# Changes to a minibinder against a DUF721 domain-containing protein

The target was a DUF721 domain-containing protein from Bacteroidota.

Target sequence: MRRKNTQRLAEVLDEVLKNQQLRGKLNETAAIRLWPEVVGKALAEHTDNLYFKHSVLHVHVKSAIIRNELMLIRPQLLKRLNEKIGSQAVKNIMLH

Starting binder: DRLQRELLEYLKNIMRAAVRIARRAGDEELIREIARRIKSAMGLVVGEEEAERTVEEILREFQ

Backbone model:
Amino acid sequence: MRRKNTQRLAEVLDEVLKNQQLRGKLNETAAIRLWPEVVGKALAEHTDNLYFKHSVLHVHVKSAIIRNELMLIRPQLLKRLNEKIGSQAVKNIMLH
Amino acid sequence: DRLQRELLEYLKNIMRAAVRIARRAGDEELIREIARRIKSAMGLVVGEEEAERTVEEILREFQ
Repeated sequence: MRRKNTQRLAEVLDEVLKNQQLRGKLNETAAIRLWPEVVGKALAEHTDNLYFKHSVLHVHVKSAIIRNELMLIRPQLLKRLNEKIGSQAVKNIMLH
Repeated sequence: DRLQRELLEYLKNIMRAAVRIARRAGDEELIREIARRIKSAMGLVVGEEEAERTVEEILREFQ
């Protein structure tokens, strides 16, 4: 059993870590870092300029052929990405 | 990556402050809980392996 003083500390820590602005930044870093794992190393080398804005992961793809392949599997990529993040942090993937 | 470095340092400082308080209170269970929660958040920033190593390094600061 936790004492009253340290019970409040645990509650405050929880509030800090659940802060919406902080969670947004954590989710942004995770989405960008996890992209190569989700799409695969080979395809990730053909993607660049990743950024996260308004819960959408934006990915630049130089090759139109690879961009079309990624569009076909986009629902699976989105599902896998959110599974690896551990929440529904990413609403959409936009391919440019 | 500036955001990654800033978030990691922020989380490290939160952990240090919380562990310092919990250690002064003698609450070893809370120290483990703090470490687990911070590690989960850090894992989003740098991945699980690096988060584990970082949390362990911080805990050693309080030995």

All structures and effects on binding were computed rather than measured, and may be mistaken.

1. The first trial, L30->F + V45->S, was predicted to be severely damaging relative to the starting binder, which served as the reference. Binder L30 had rested against target T6, L9 and A10, while binder V45 only grazed target L26, T29 and R33. The variant could not be placed reliably on the target, and neither change could be blamed individually.

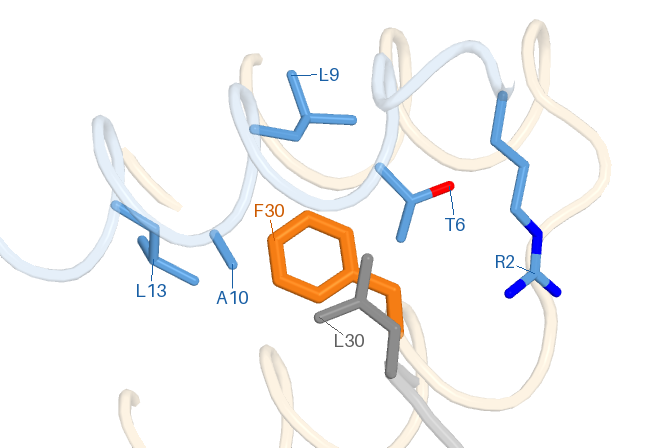
L30->F near target T6, L9 and A10, with the old side chain gray, the new one orange and target residues blue. Only one of the repeated predictions is pictured each time, with dashes for its possible hydrogen bonds; only those that persist from model to model count as bonds in the text.

2. L7->Y was expected to give a much weaker binder. The leucine, on the binder's first helix, had packed against target K25, L26 and T29. With tyrosine, no dependable bound arrangement emerged, perhaps because a bulky ring with a polar tip fitted poorly there.

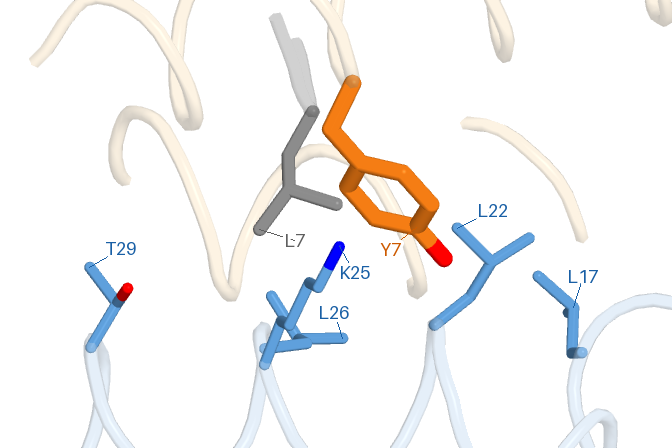
L7->Y beside target K25, L26 and T29.

3. A18->L + I38->V was predicted to be highly damaging. Binder position 18 went from brushing target L9 to packing against target L13. On the second helix, binder I38 had leaned on target L17, but the shorter valine scarcely reached L13 or L17. One hydrophobic contact thus appeared as another faded, and this trial alone could not separate their effects.

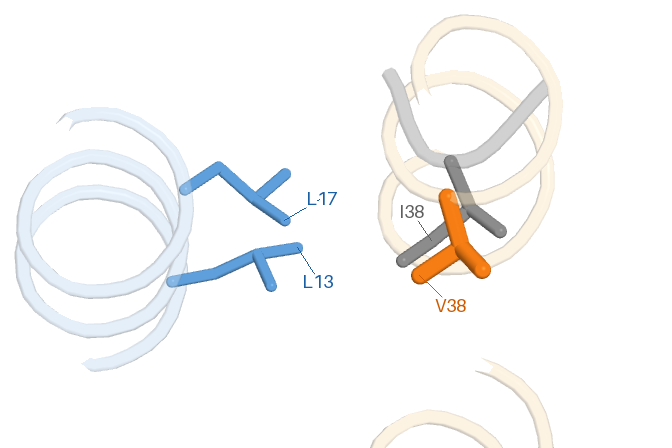
I38->V with target L13 and L17.

4. L30->T + R37->K was predicted to be advantageous, and both changes entered the reference. Binder T30 kept the contact with target T6 but gave up L9 and A10. Binder K37 retained the salt bridge to target D14, exchanging arginine's hydrogen bond to the target A10 backbone for packing against L13 and D14. Binder I38 also gained contact with target L13. A better fit around that leucine may have helped, though neither change was tested alone.

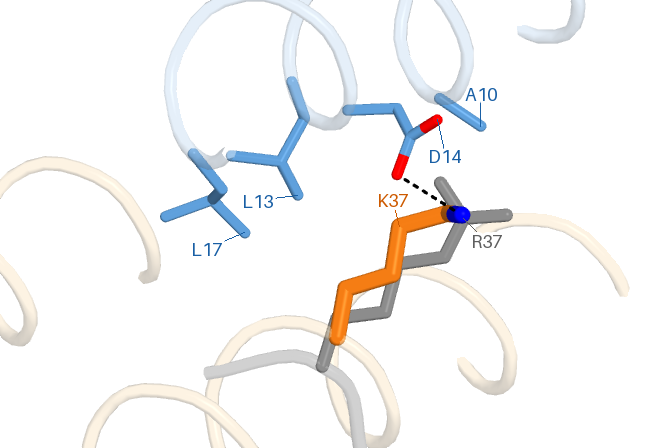
R37->K among target A10, L13, D14 and L17.

5. With K37->E, the design was expected to be a far weaker binder than the new reference. The lysine had paired with target D14, and the variant had no trustworthy binding position. Glutamate would bring a negative charge toward that aspartate, making repulsion a likely cause.

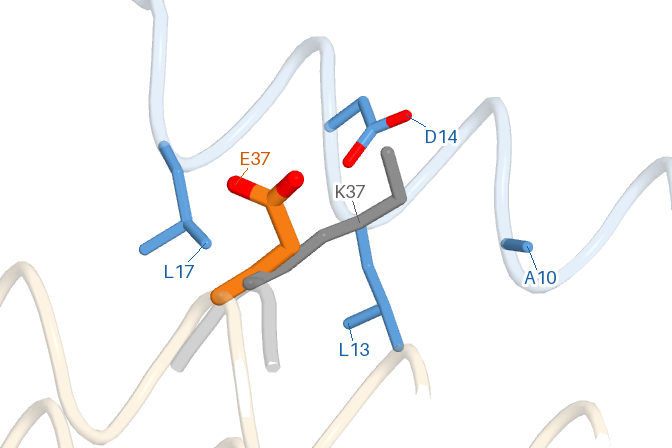
K37->E near target L13 and D14.

6. D27->A + L44->F was predicted to be severely damaging, and left the complex uncertain. Binder D27, in a loop, had hydrogen-bonded to target T6, which an alanine side chain cannot do. Binder L44 had nestled against target L26 and A30 while its backbone bonded to A30 and R33. The lost polar group, the larger ring or both could have been responsible.

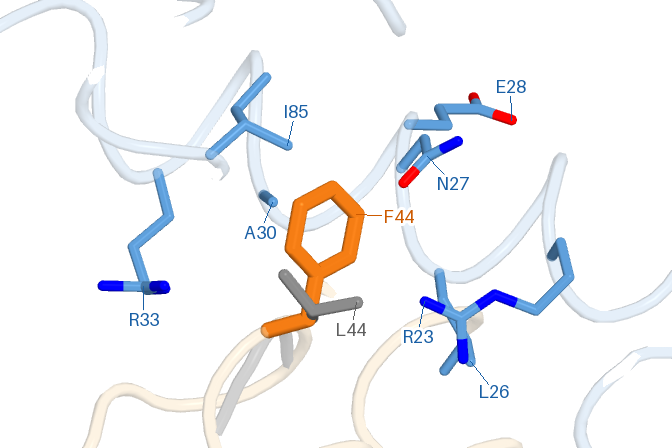
L44->F overlaid on the reference pose, near target L26, A30, R33 and I85.

7. L7->R + K37->Q was expected to produce a much weaker binder. It put a charge where binder L7 had met target K25 and L26, and removed the charge facing target D14. No reliable complex was obtained to show which mattered more.

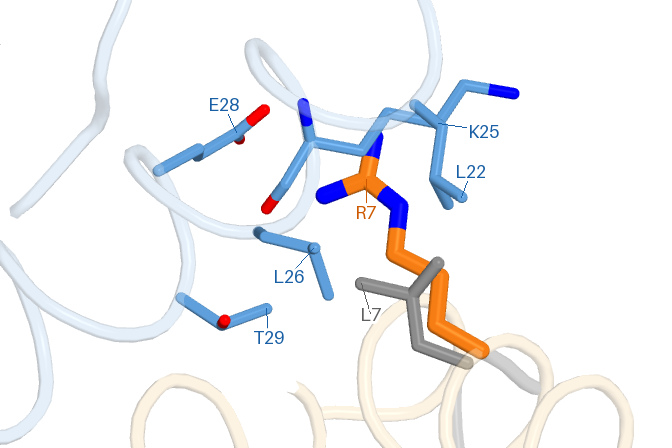
L7->R overlaid on the reference pose, beside target K25, L26, E28 and T29.

8. K37->I was predicted to be damaging, though less so than glutamate at the same position. Isoleucine still lay against target L13 and D14 and also reached A10, but the salt bridge was gone. The order of lysine, then isoleucine, then glutamate suggested that charge mattered here, and that extra packing could not replace it.

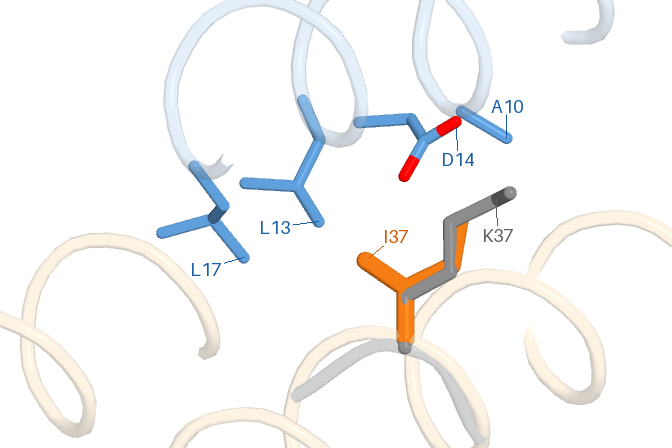
K37->I with target A10, L13 and D14.

9. On its own, L7->R was predicted to be highly damaging. Arginine formed a salt bridge with target E28 and hydrogen bonds to target T29 and the K25 backbone, and binder Q4 and V45 picked up contacts with T29. However, position 7 lost target L26, and binder L3 lost its packing against target K25, E28 and T29. The new polar bonds apparently did not make up for what the two binder leucines had provided.

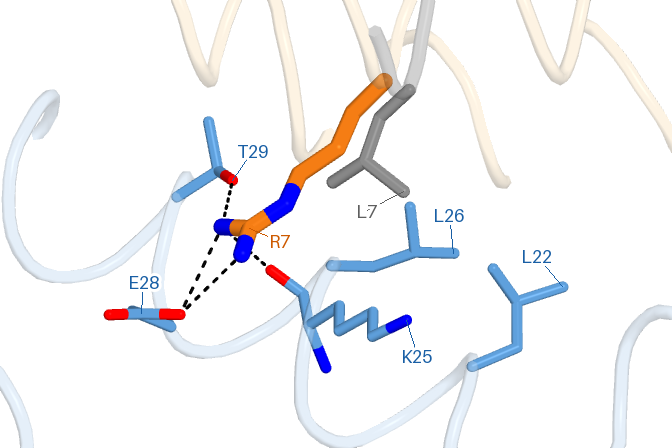
L7->R among target K25, L26, E28 and T29.

10. A far weaker binder was expected from L11->A + A18->K. Binder L11 had only skimmed target L17 and L26, while binder A18 sat against target L9. The variant found no convincing position on the target. Placing a charge beside a leucine may have been costly, as may shortening binder residue 11.

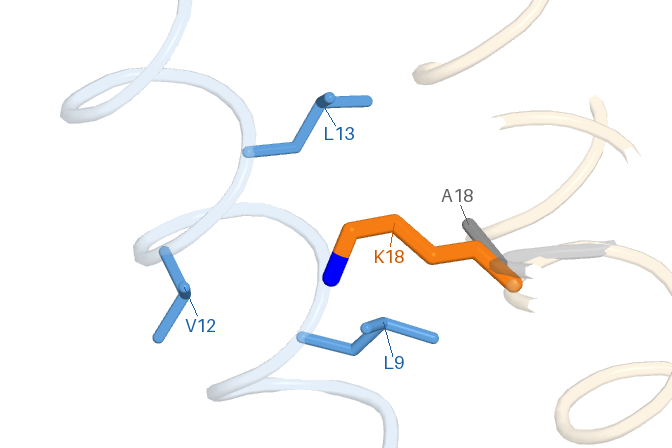
A18->K overlaid on the reference pose, near target L9, V12 and L13.

11. L11->A + A22->G was predicted to be severely damaging, with no well-defined complex. Both binder residues had made only glancing contacts, L11 with target L17 and L26 and A22 with target T6 and L9, so the interface explained little. The binder's first helix may have suffered, since glycine favors helices poorly and alanine offers less hydrophobic bulk than leucine.

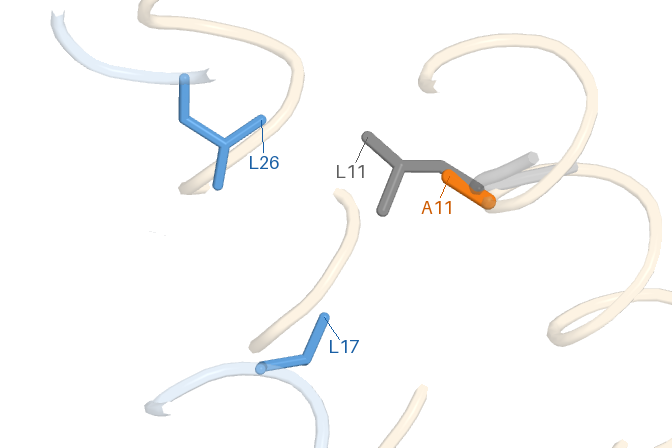
L11->A overlaid on the reference pose, with target L17 and L26.

12. A18->L alone was expected to make a stronger binder, and this variant became the reference. Leucine kept the contact with target L9 and extended to L13, plausibly filling hydrophobic space that alanine had left open. That cast suspicion on I38->V in trial 3, although binder positions 30 and 37 had also differed then.

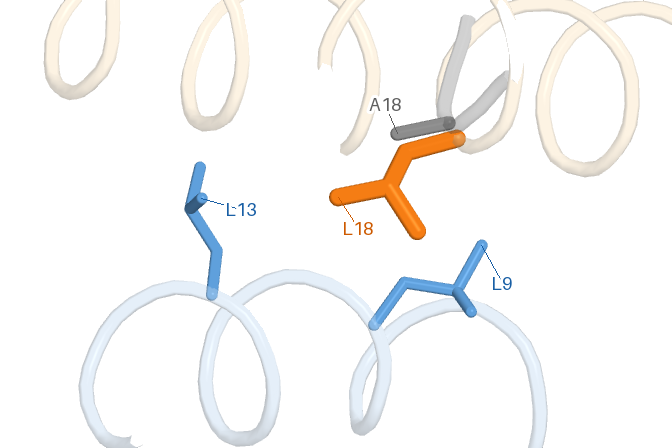
A18->L beside target L9 and L13.

13. I38->F was predicted to be highly damaging. The ring reached target L17 as well as L13, and binder L11, I14 and K37 gained contacts with target L22, V16 and L17, respectively. Meanwhile binder L3, E33 and I34 lost their respective contacts with target K25, A10 and L13. Such scattered differences suggested that the ring fitted only by shifting the wider interface.

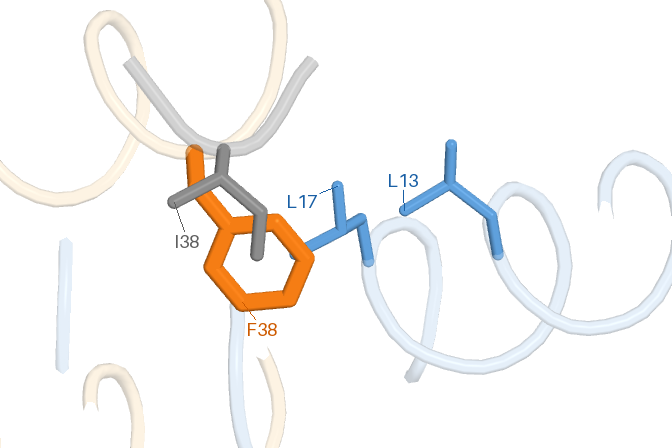
I38->F next to target L13 and L17.

14. L18->I was expected to yield a weaker binder. Both side chains packed against target L9 and L13, so the contacts did not explain the difference. Isoleucine branches closer to the backbone, which may have suited the helix or the available space less well.

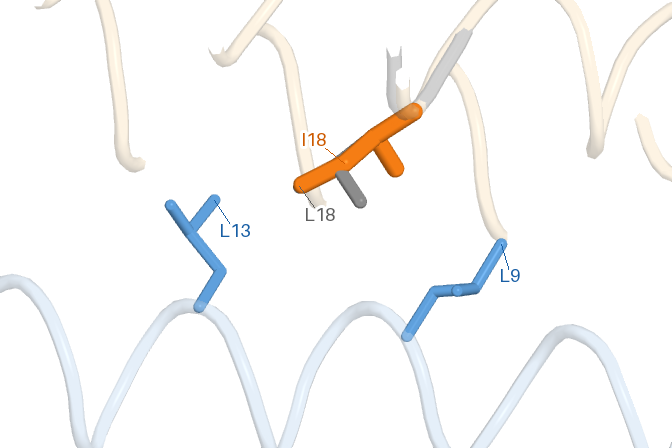
L18->I with target L9 and L13.

15. The pair L18->M + L44->G was predicted to be severely damaging, and its placement on the target was unresolved. Methionine kept binder position 18 hydrophobic, whereas glycine removed the side chain that had touched target L26, A30 and I85. The latter seemed the likelier cause on chemical grounds, but it was not isolated.

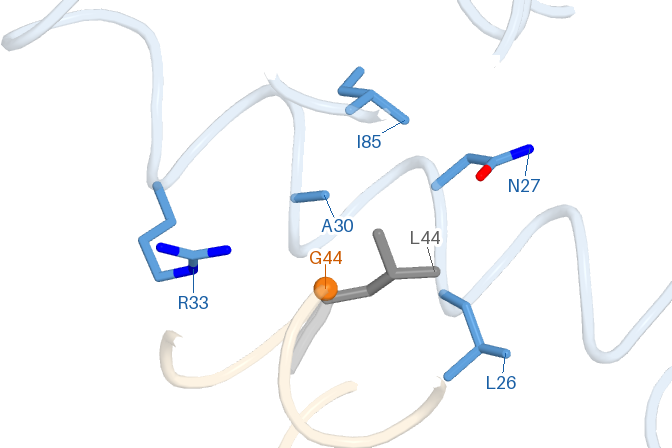
L44->G overlaid on the reference pose, near target L26, A30, R33 and I85.

16. G43->A + E56->Q was predicted to be tolerated, with no clear gain, so the reference stayed as it was. Binder position 43 bonded to target R33 through its backbone, which alanine could also do. Position 56, on the binder's third helix, had no lasting target contact before or after.

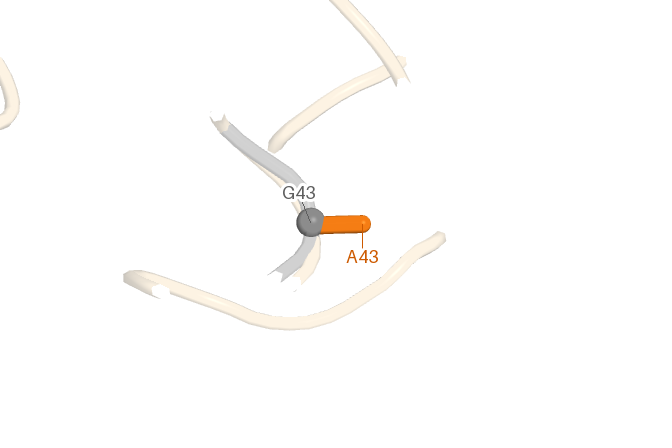
G43->A, with no target residue near enough to be drawn.

17. By itself, G43->A was again predicted to be tolerated, and was not carried forward. The backbone hydrogen bond to target R33 persisted. Binder L44 lost its contact with target I85 at no evident cost, suggesting that this contact was dispensable.

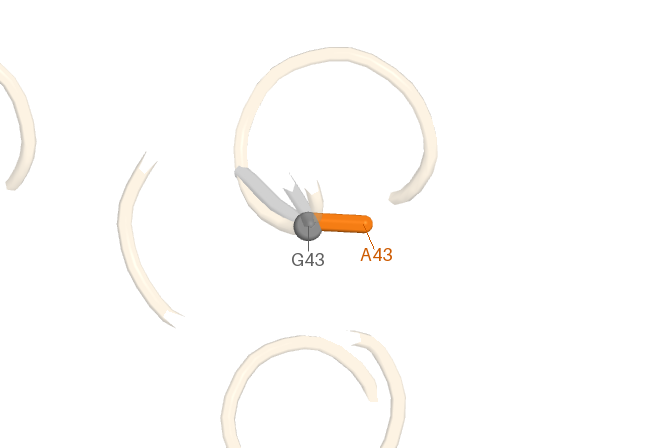
G43->A on the binder, with no target residue in drawing range.

18. With I21->V + G43->A, the binder was expected to be about as strong as the reference, which was retained. Valine still reached target L9, and the backbone bond to target R33 remained. A slightly smaller hydrophobic side chain therefore seemed sufficient at binder position 21.

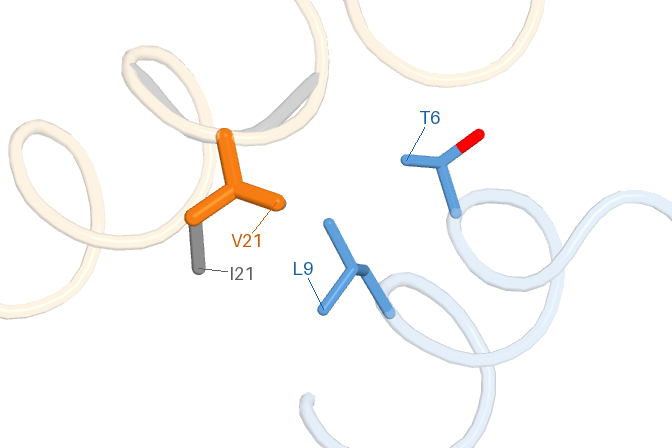
I21->V near target T6 and L9.

19. G43->D + L44->Y was predicted to be highly damaging. Both binder positions had made backbone bonds to target R33, and L44 had packed against target L26, A30 and I85. Although aspartate might seem a natural partner for that arginine, no credible complex emerged. Either the added charge or the bulky tyrosine could have disturbed this end of the second helix.

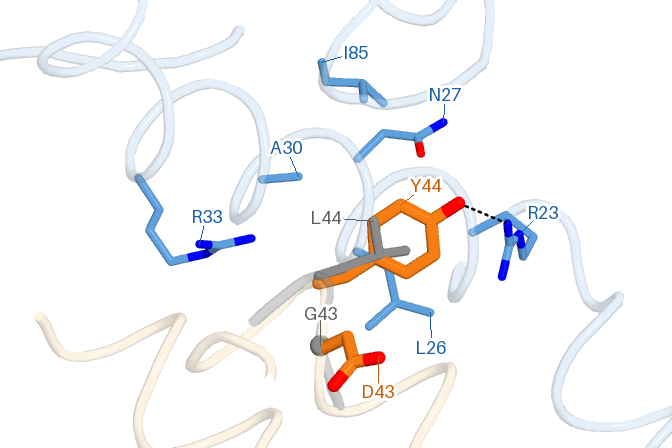
G43->D + L44->Y among target L26, N27, A30, R33 and I85.

The best design overall came from trial 12 and carried L30->T + R37->K + A18->L. It was expected to be a much stronger binder than the starting design, and its interface was modelled with confidence.

Final binder: DRLQRELLEYLKNIMRALVRIARRAGDEETIREIARKIKSAMGLVVGEEEAERTVEEILREFQ

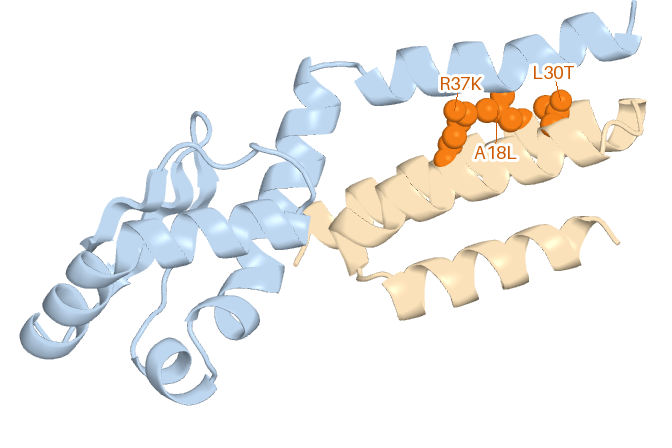
The final complex, with the target pale blue, the binder pale orange and the side chains from A18->L + L30->T + R37->K as orange spheres.

The predictions favored a binder that met the target's helical leucines with aliphatic side chains of matching size. Against target L9 and L13, binder position 18 did best with leucine, ahead of alanine or isoleucine, while position 21 accepted isoleucine or valine. Binder I34 and I38 also covered target L13. Further along, binder Y10 met target L22, binder L3 lay against target K25, E28 and T29, and binder L7 and L44 shared target L26.

Among polar contacts, the predictions favored a positive charge at binder position 37, opposite target D14. The best design also kept binder D27 and T30 at target T6, and backbone bonds from binder positions 43 and 44 to target R33, with either glycine or alanine serving at 43.

On the binder, they disfavored tyrosine or arginine at 7, phenylalanine at 38, and removing or reversing the charge at 37. Replacing L44, trimming L11 or shortening I38 also looked risky, though these were seen only alongside other changes. New contacts were no guarantee of predicted improvement, especially when they displaced existing packing.